The target was the NIF system FeS cluster assembly NifU C-terminal domain-containing protein from the Parcubacteria group.

Target sequence: MSRSQAEIEADIKKALTERIAPMLAVHRGGAEMVSFDHETGILMIRFLGTCVGCPMSTLTLKAGVEQELLDAVPEIQEVRAEGVEEEDLEFIGEE

Starting minibinder sequence: HHGRAFREMLRDFRHAIEAFARDPGSEAVFYDLKMHRNFLKNFLRKFGSKMSREDVRAVERIIEMLKRGGPTLEDLEDILRIAERVYEDEIRRQ

This is the structural model for those sequences.
């Protein structure tokens, strides 16, 4: 099924509001879409606020948010976050 | 530098389980546990072939349960032990 950039972005914003926002709000944080590249499937997000009292690293936070977005929007192939380096996101033994 | 991501994420998972043990009814604690589904999925992708079928199925079950709630503390502690053993084995190999 091929959907337009605008349709995909609407679903991304919906997932951010309905799935991601509740998870981050418990730590007074949030996330927003920066851009989505329809050709590559790469979604760039920006985390908002500070995770006051957050019990997890930025690495774990980004991974958790990524999984929810991948589940919600099939067109997403990869999620990147501003200020989170690719090296920090790699898992042991990745190809 | 190698293994930093796995070590950090395993530590965070342990801390989330400890928080769950202290307050299993907390919505915030459950959301923090839910953040670890990606870690567990990647753990299985990278190390599943080195694990028993029983252990793989146990981790898969917890990944699914974390979508909606329901794992017991015992369930979570069991898969933490599995992940910690794999980490220790990997460190020894390196």
């Amino acid at each position: 099924m091929s959907r337009s950039q605008a349709e995909i972005e609407a679903d991304i914003k919906k997932a951010l509001t309905e799935r991601i926002a509740p998870m981050l709000a418990v730590h007074r944080g949030g996330a927003e879409m920066v851009s989505f590249d329809h050709e590559t499937g790469i979604l760039m997000i920006r985390f908002l606020g500070t995770c006051v009292g957050c019990p997890m690293s930025t690495l774990t936070l980004k991974a958790g948010v990524e999984q929810e977005l991948l589940d919600a929007v099939p067109e997403i192939q990869e999620v990147r976050a501003e200020g989170v380096e690719e090296e920090d996101l790699e898992f042991i033994g990745e190809e | 530098h190698h293994g930093r991501a796995f070590r950090e994420m395993l530590r965070d998972f342990r801390h989330a389980i400890e928080a769950f043990a202290r307050d299993p009814g907390s919505e915030a604690v459950f959301y923090d546990l839910k953040m670890h589904r990606n870690f567990l999925k990647n753990f299985l992708r990278k190390f599943g072939s080195k694990m028993s079928r029983e252990d793989v199925r146990a981790v898969e079950r917890i990944i699914e349960m974390l979508k909606r709630g329901g794992p017991t503390l015992e369930d979570l502690e069991d898969i933490l032990r599995i992940a910690e053993r794999v980490y220790e084995d990997e460190i020894r190999r390196q």

All structures and effects on binding described here were inferred by computation, not measured.

## Mutant 1

Following M9F+N42L+E77R, the binder was predicted to bind far more weakly than the starting design, which remained the baseline. Binder Met9 had rested against target Leu59 and binder Asn42 against target Phe91, while binder Glu77 had no stable contact. The mutant could not be placed reliably, so the loss was not traceable to any one edit.

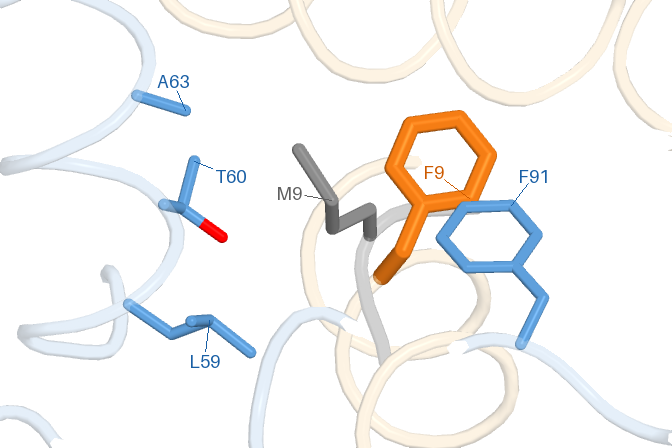
M9F is shown with target Leu59, Thr60, Ala63 and Phe91, with the old side chain gray, the new one orange and target residues blue. These views use one predicted model apiece and draw its polar contacts as dashes; the text follows the consensus of the predictions, so the two can differ.

## Mutant 2

Here A28F was examined, and predicted binding was greatly diminished. Binder Ala28, in helix 2, had sat against target Val26. No dependable binding mode emerged with phenylalanine, suggesting that the ring was too large for this spot.

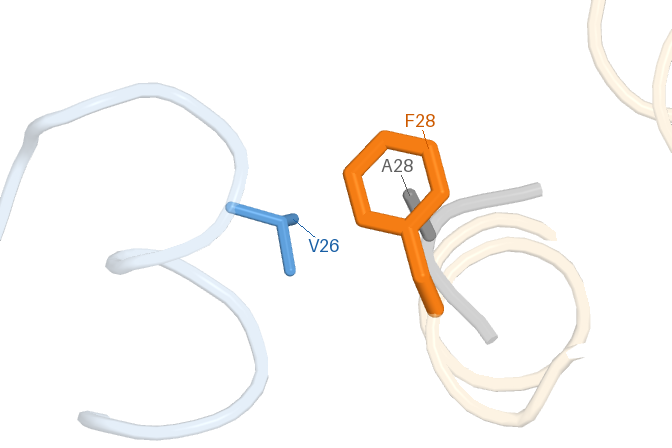
A28F is shown beside target Val26.

## Mutant 3

What R4K+E8Q+Y31S did was reduce predicted binding. The ring of binder Tyr31 had covered target Pro22, Met23 and Val26, whereas serine only grazed Met23. Binder Lys4 lost arginine's salt bridge to target Asp88, although binder Gln8 settled against target Ser57. Uncovering the hydrophobic patch was a plausible cause, but was not tested separately.

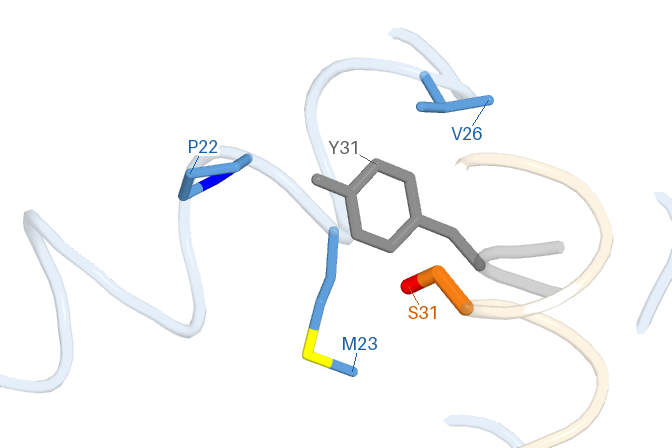
Y31S is shown with target Pro22, Met23 and Val26.

## Mutant 4

With G3A+F6L+D12L installed, the design was predicted to be an inferior binder, and its placement was uncertain. Binder Gly3 had hardly reached the target, but binder Phe6 had contacted target Phe91 and Ile92. Binder Asp12 had hydrogen-bonded to target Ser57 and Thr60, which a leucine side chain cannot do. Either leucine could have contributed.

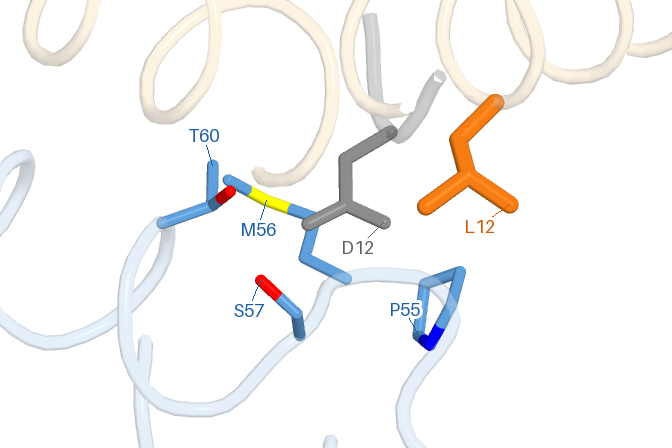
D12L is shown with target Pro55, Met56, Ser57 and Thr60.

## Mutant 5

Following I79Q, the binder was predicted to bind far more strongly, and this mutant became the baseline. Neither residue at binder position 79, in helix 4, made a lasting target contact, but the binder shifted on the target. Binder Arg4 and Ala5 gained contacts with target Leu59 and Leu89, respectively, and binder Glu8 hydrogen-bonded to target Ser57. Binder Arg37 lost its salt bridges to target Glu68 and Asp71, and binder Asp12 its packing against target Thr60. The benefit appeared indirect, perhaps arising from how the binder's helices fitted together.

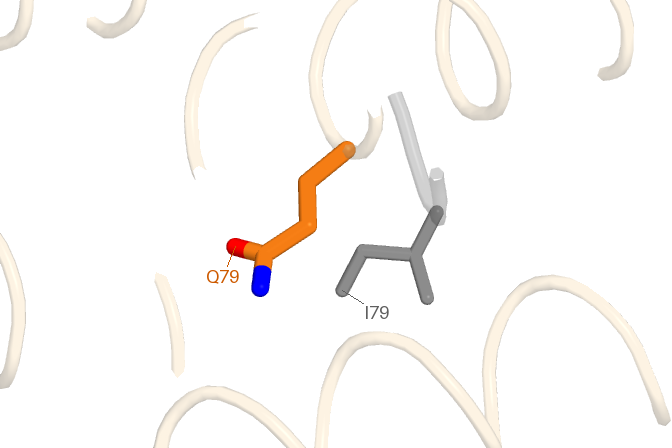
I79Q is shown, with no target residue near enough to draw.

## Mutant 6

Here H1S was examined; predicted binding was essentially unaffected, and the edit was not kept. Binder His1 had lain against target Glu94, whereas serine only brushed target Glu90, and binder Arg4 left target Leu59. These contacts near the binder's N-terminus seemed to matter little.

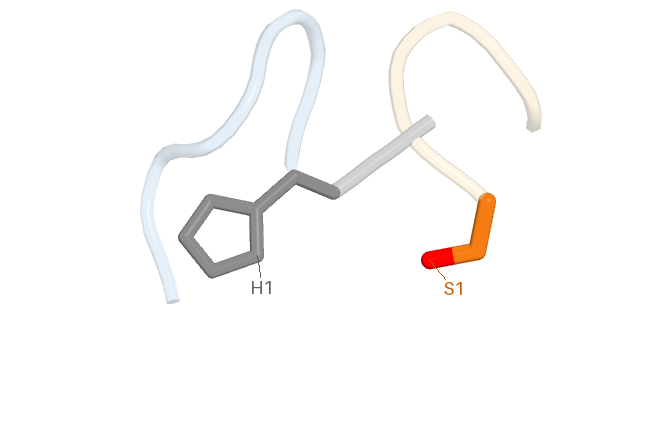
H1S is shown with the old binder overlaid on the new pose and no target residue within drawing range.

## Mutant 7

The effect of H1K+D12V+N38R was to reduce predicted binding sharply, leaving no reliable model of the complex. Valine could not reproduce the hydrogen bonds from binder Asp12 to target Ser57 and Thr60. Binder Asn38 had hydrogen-bonded to target Glu68 and the Gly64 backbone, where arginine may have been too long. Binder position 1 had tolerated serine, making it a less likely cause, but no edit was isolated.

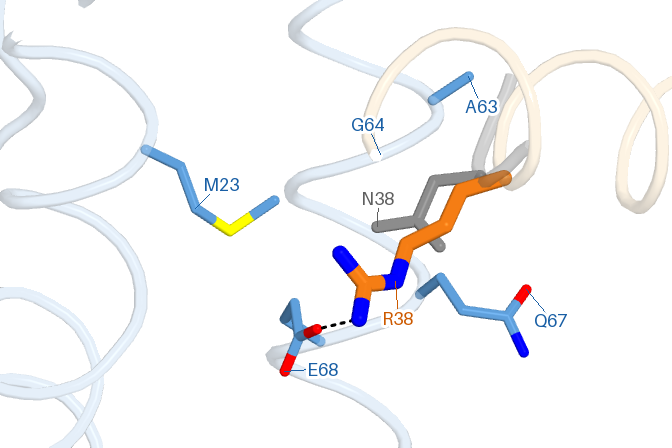
N38R is shown with target Met23, Ala63, Gly64, Gln67 and Glu68.

## Mutant 8

With D32A+M35Q+F43L installed, the design was predicted to be a far inferior binder, with no well-defined placement. Binder Met35 had nestled among target Met23, Met56, Leu61, Gly64 and Val65, a nonpolar pocket probably ill suited to glutamine's amide. Binder Asp32 had hydrogen-bonded to target His27, and binder Phe43 had met target Phe91, so any of the edits could have been costly.

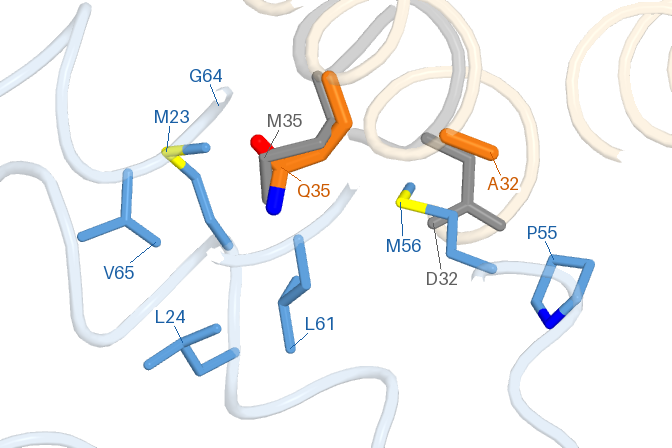
M35Q and D32A are shown with target residues including Met23, Met56, Leu61 and Val65.

## Mutant 9

Following D32V, the binder was predicted to bind more weakly. Binder Asp32 had hydrogen-bonded to target His27 and leaned on target Met56, whereas valine merely skimmed target Val26. Binder Asp12 also lost its hydrogen bonds to target Ser57, and binder Glu27 its contact with target Val26. The carboxylate may therefore have helped hold neighboring contacts in register.

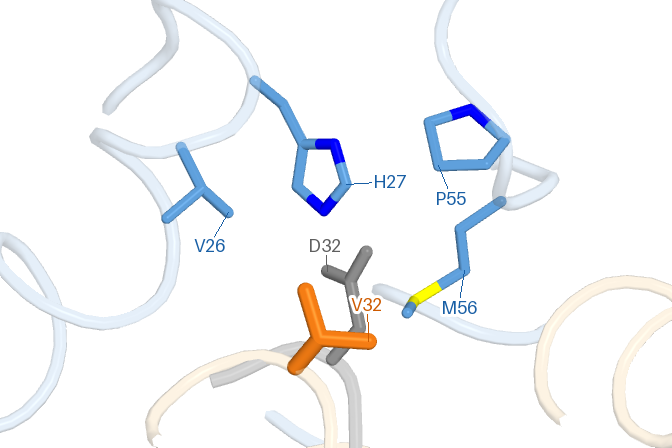
D32V is shown with target Val26, His27, Pro55 and Met56.

## Mutant 10

Here E27M+F43M+R45E was examined, and predicted binding was diminished. Binder Met43 still met target Phe91, but binder Met27 kept only a marginal contact with target Val26. Binder Arg45 had lain along target Leu70, whereas glutamate scarcely reached target Gln67. A negative charge beside this acidic target helix may have been unfavorable, though the edits were not separated.

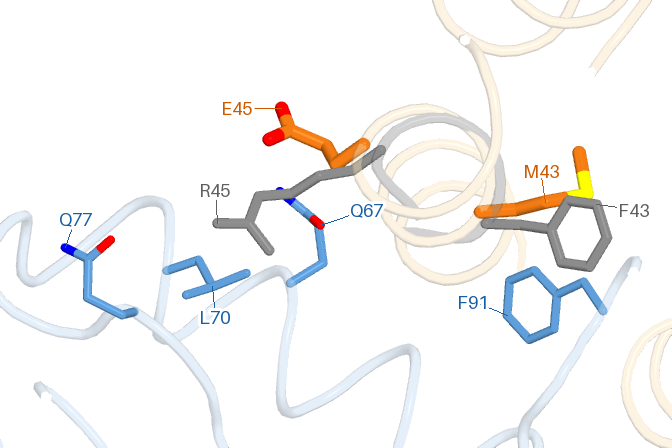
R45E and F43M are shown with target Gln67, Leu70, Gln77 and Phe91.

## Mutant 11

What N42Y did was greatly reduce predicted binding. The side chain of binder Asn42 had hydrogen-bonded to target Glu66 and Gln67. Tyrosine contacted target Ala63, Glu66 and Leu89 but kept only the hydrogen bond from its backbone to Gln67. Target Glu66 also switched its salt bridge from binder Lys46 to Arg45. The added bulk apparently could not compensate for the small amide's polar contacts.

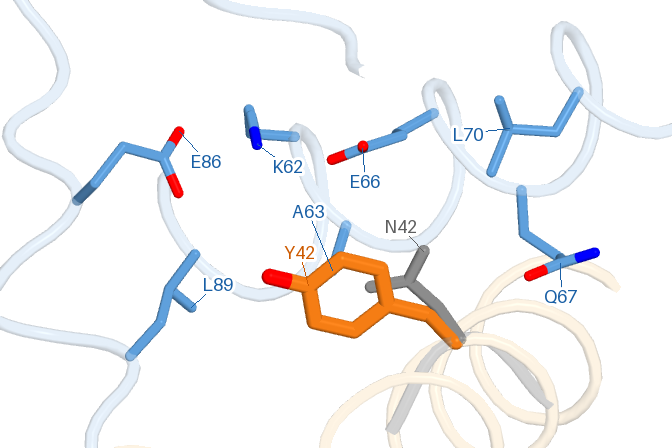
N42Y is shown with target residues including Ala63, Glu66, Gln67 and Leu89.

## Mutant 12

With A28V+N38Q+F47R installed, the design was predicted to be a superior binder, and these edits joined I79Q in the baseline. Binder Val28 stayed against target Val26, suggesting room for a modest enlargement, though not for phenylalanine. The longer binder Gln38 gave up the hydrogen bond to target Gly64, kept that to Glu68 and reached Asp71.

Binder Arg47 lay against target Phe91 and Ile92, where phenylalanine had contacted Leu89, Glu90 and Phe91; its charge may have suited this acidic tail. Binder Ala5 also gained a backbone-to-backbone hydrogen bond with target Glu90, and binder Phe6 a contact with target Ile92. No single edit could be credited.

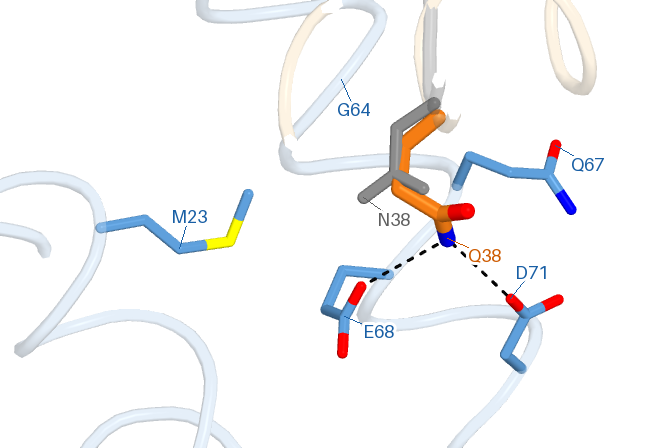
N38Q is shown with target Met23, Gly64, Gln67, Glu68 and Asp71.

## Mutant 13

Following K34M, the binder was predicted to bind far more weakly and could not be positioned with confidence. Binder Lys34 had rested on target Met23 while forming a salt bridge with target Glu68. Methionine offers a similar nonpolar stalk without the charge, which pointed to the salt bridge as the important loss.

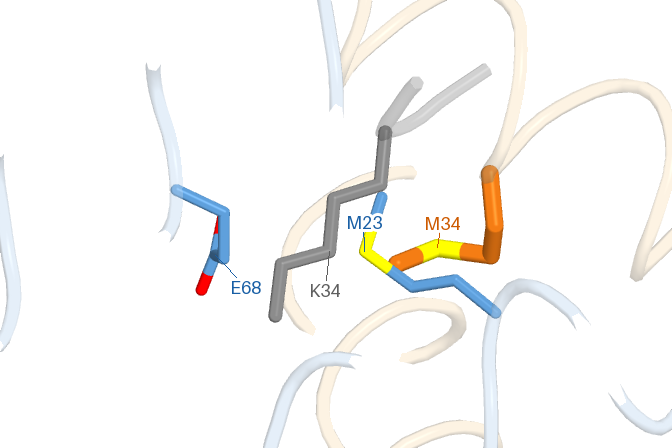
K34M is shown with target Met23 and Glu68, the mutant overlaid on the earlier design's pose.

## Mutant 14

Here Y87F was examined, and predicted binding was greatly diminished. Binder Tyr87, in helix 4, had contacted target Ile92, whereas phenylalanine found no stable partner on the target. Binder Phe43 also lost target Ile92, and binder Ala5 its backbone bond with target Glu90. The hydroxyl may have organized the surface holding the target's tail, although the contacts did not show how.

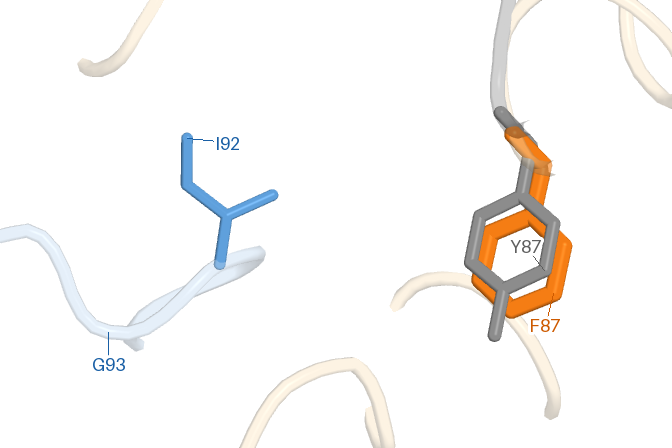
Y87F is shown with target Ile92 and Gly93.

## Mutant 15

The effect of F6L was to reduce predicted binding sharply. Binder Phe6, in helix 1, had pressed against target Ile92 and shared a backbone hydrogen bond with target Phe91, which leucine only grazed. Binder Arg47 gained a hydrogen bond to the backbone of target Ile92, but binder Phe43 and Tyr87 lost that residue, and binder Ala5 its bond with target Glu90. The ring probably helped seat the whole tail.

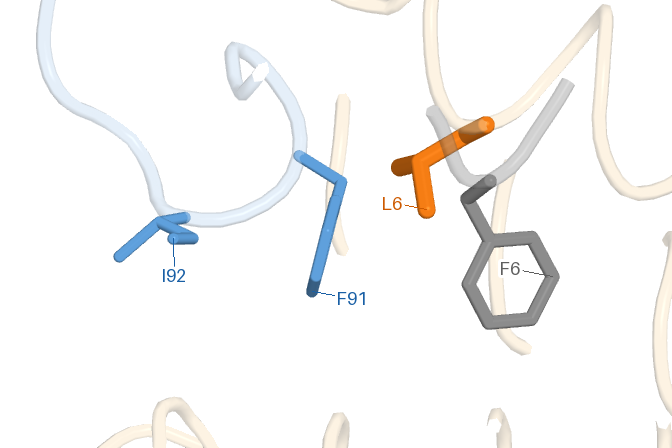
F6L is shown with target Phe91 and Ile92.

## Mutant 16

With Q94M installed, the design was predicted to be a roughly equivalent binder, and the baseline was retained. Binder Gln94 had touched target Ile92 and hydrogen-bonded to its backbone. Methionine lay against target Ile92 and Gly93 without that bond, while binder Phe6 lost target Ile92. The gains and losses apparently balanced.

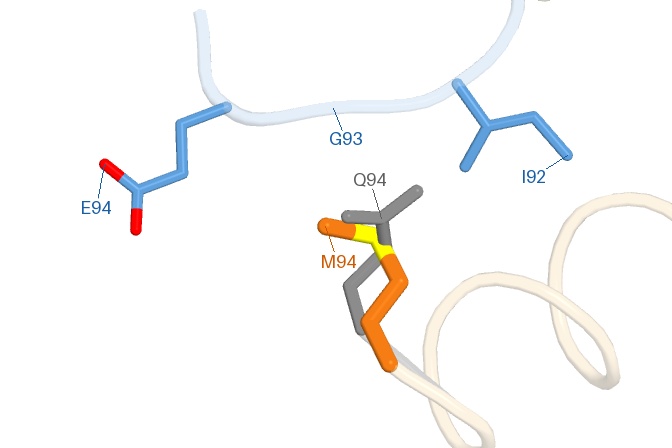
Q94M is shown with target Ile92, Gly93 and Glu94.

## Final design and target preferences

The best design was mutant 12, carrying A28V+N38Q+F47R+I79Q. It was predicted to bind far better than the starting design, through a confidently modelled interface.

Final sequence: HHGRAFREMLRDFRHAIEAFARDPGSEVVFYDLKMHRQFLKNFLRKRGSKMSREDVRAVERIIEMLKRGGPTLEDLEDQLRIAERVYEDEIRRQ

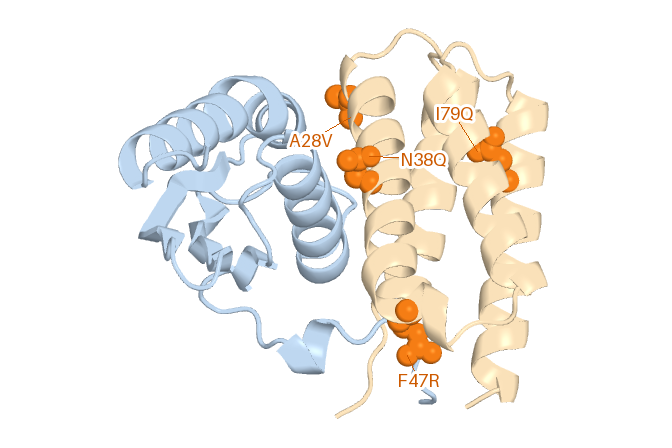
The final complex is shown with the target pale blue, the binder pale orange and side chains that differ from the start as orange spheres.

The predictions favored a binder whose helix 2 laid aromatic Tyr31 and nonpolar Met35 on the hydrophobic surface around target Met23, with a small residue at position 28 facing target Val26. Around this center they favored polar partners: binder Asp12 for target Ser57 and Thr60, binder Asp32 for target His27, binder Lys34 for target Glu68, and amides at binder positions 38 and 42 for target Gln67, Glu68 and Asp71. Target Phe91 and Ile92 were held by the binder's aromatic Phe6, Phe43 and Tyr87. Away from the interface, glutamine was strongly preferred to isoleucine at binder position 79.

Predictions for single edits argued against bulky rings at binder positions 28 and 42, nonpolar replacements for Asp32 or Lys34, and removing the ring of Phe6 or the hydroxyl of Tyr87. The preferences at binder positions 12, 31, 35, 38 and 43 were less certain, because those residues changed only alongside others.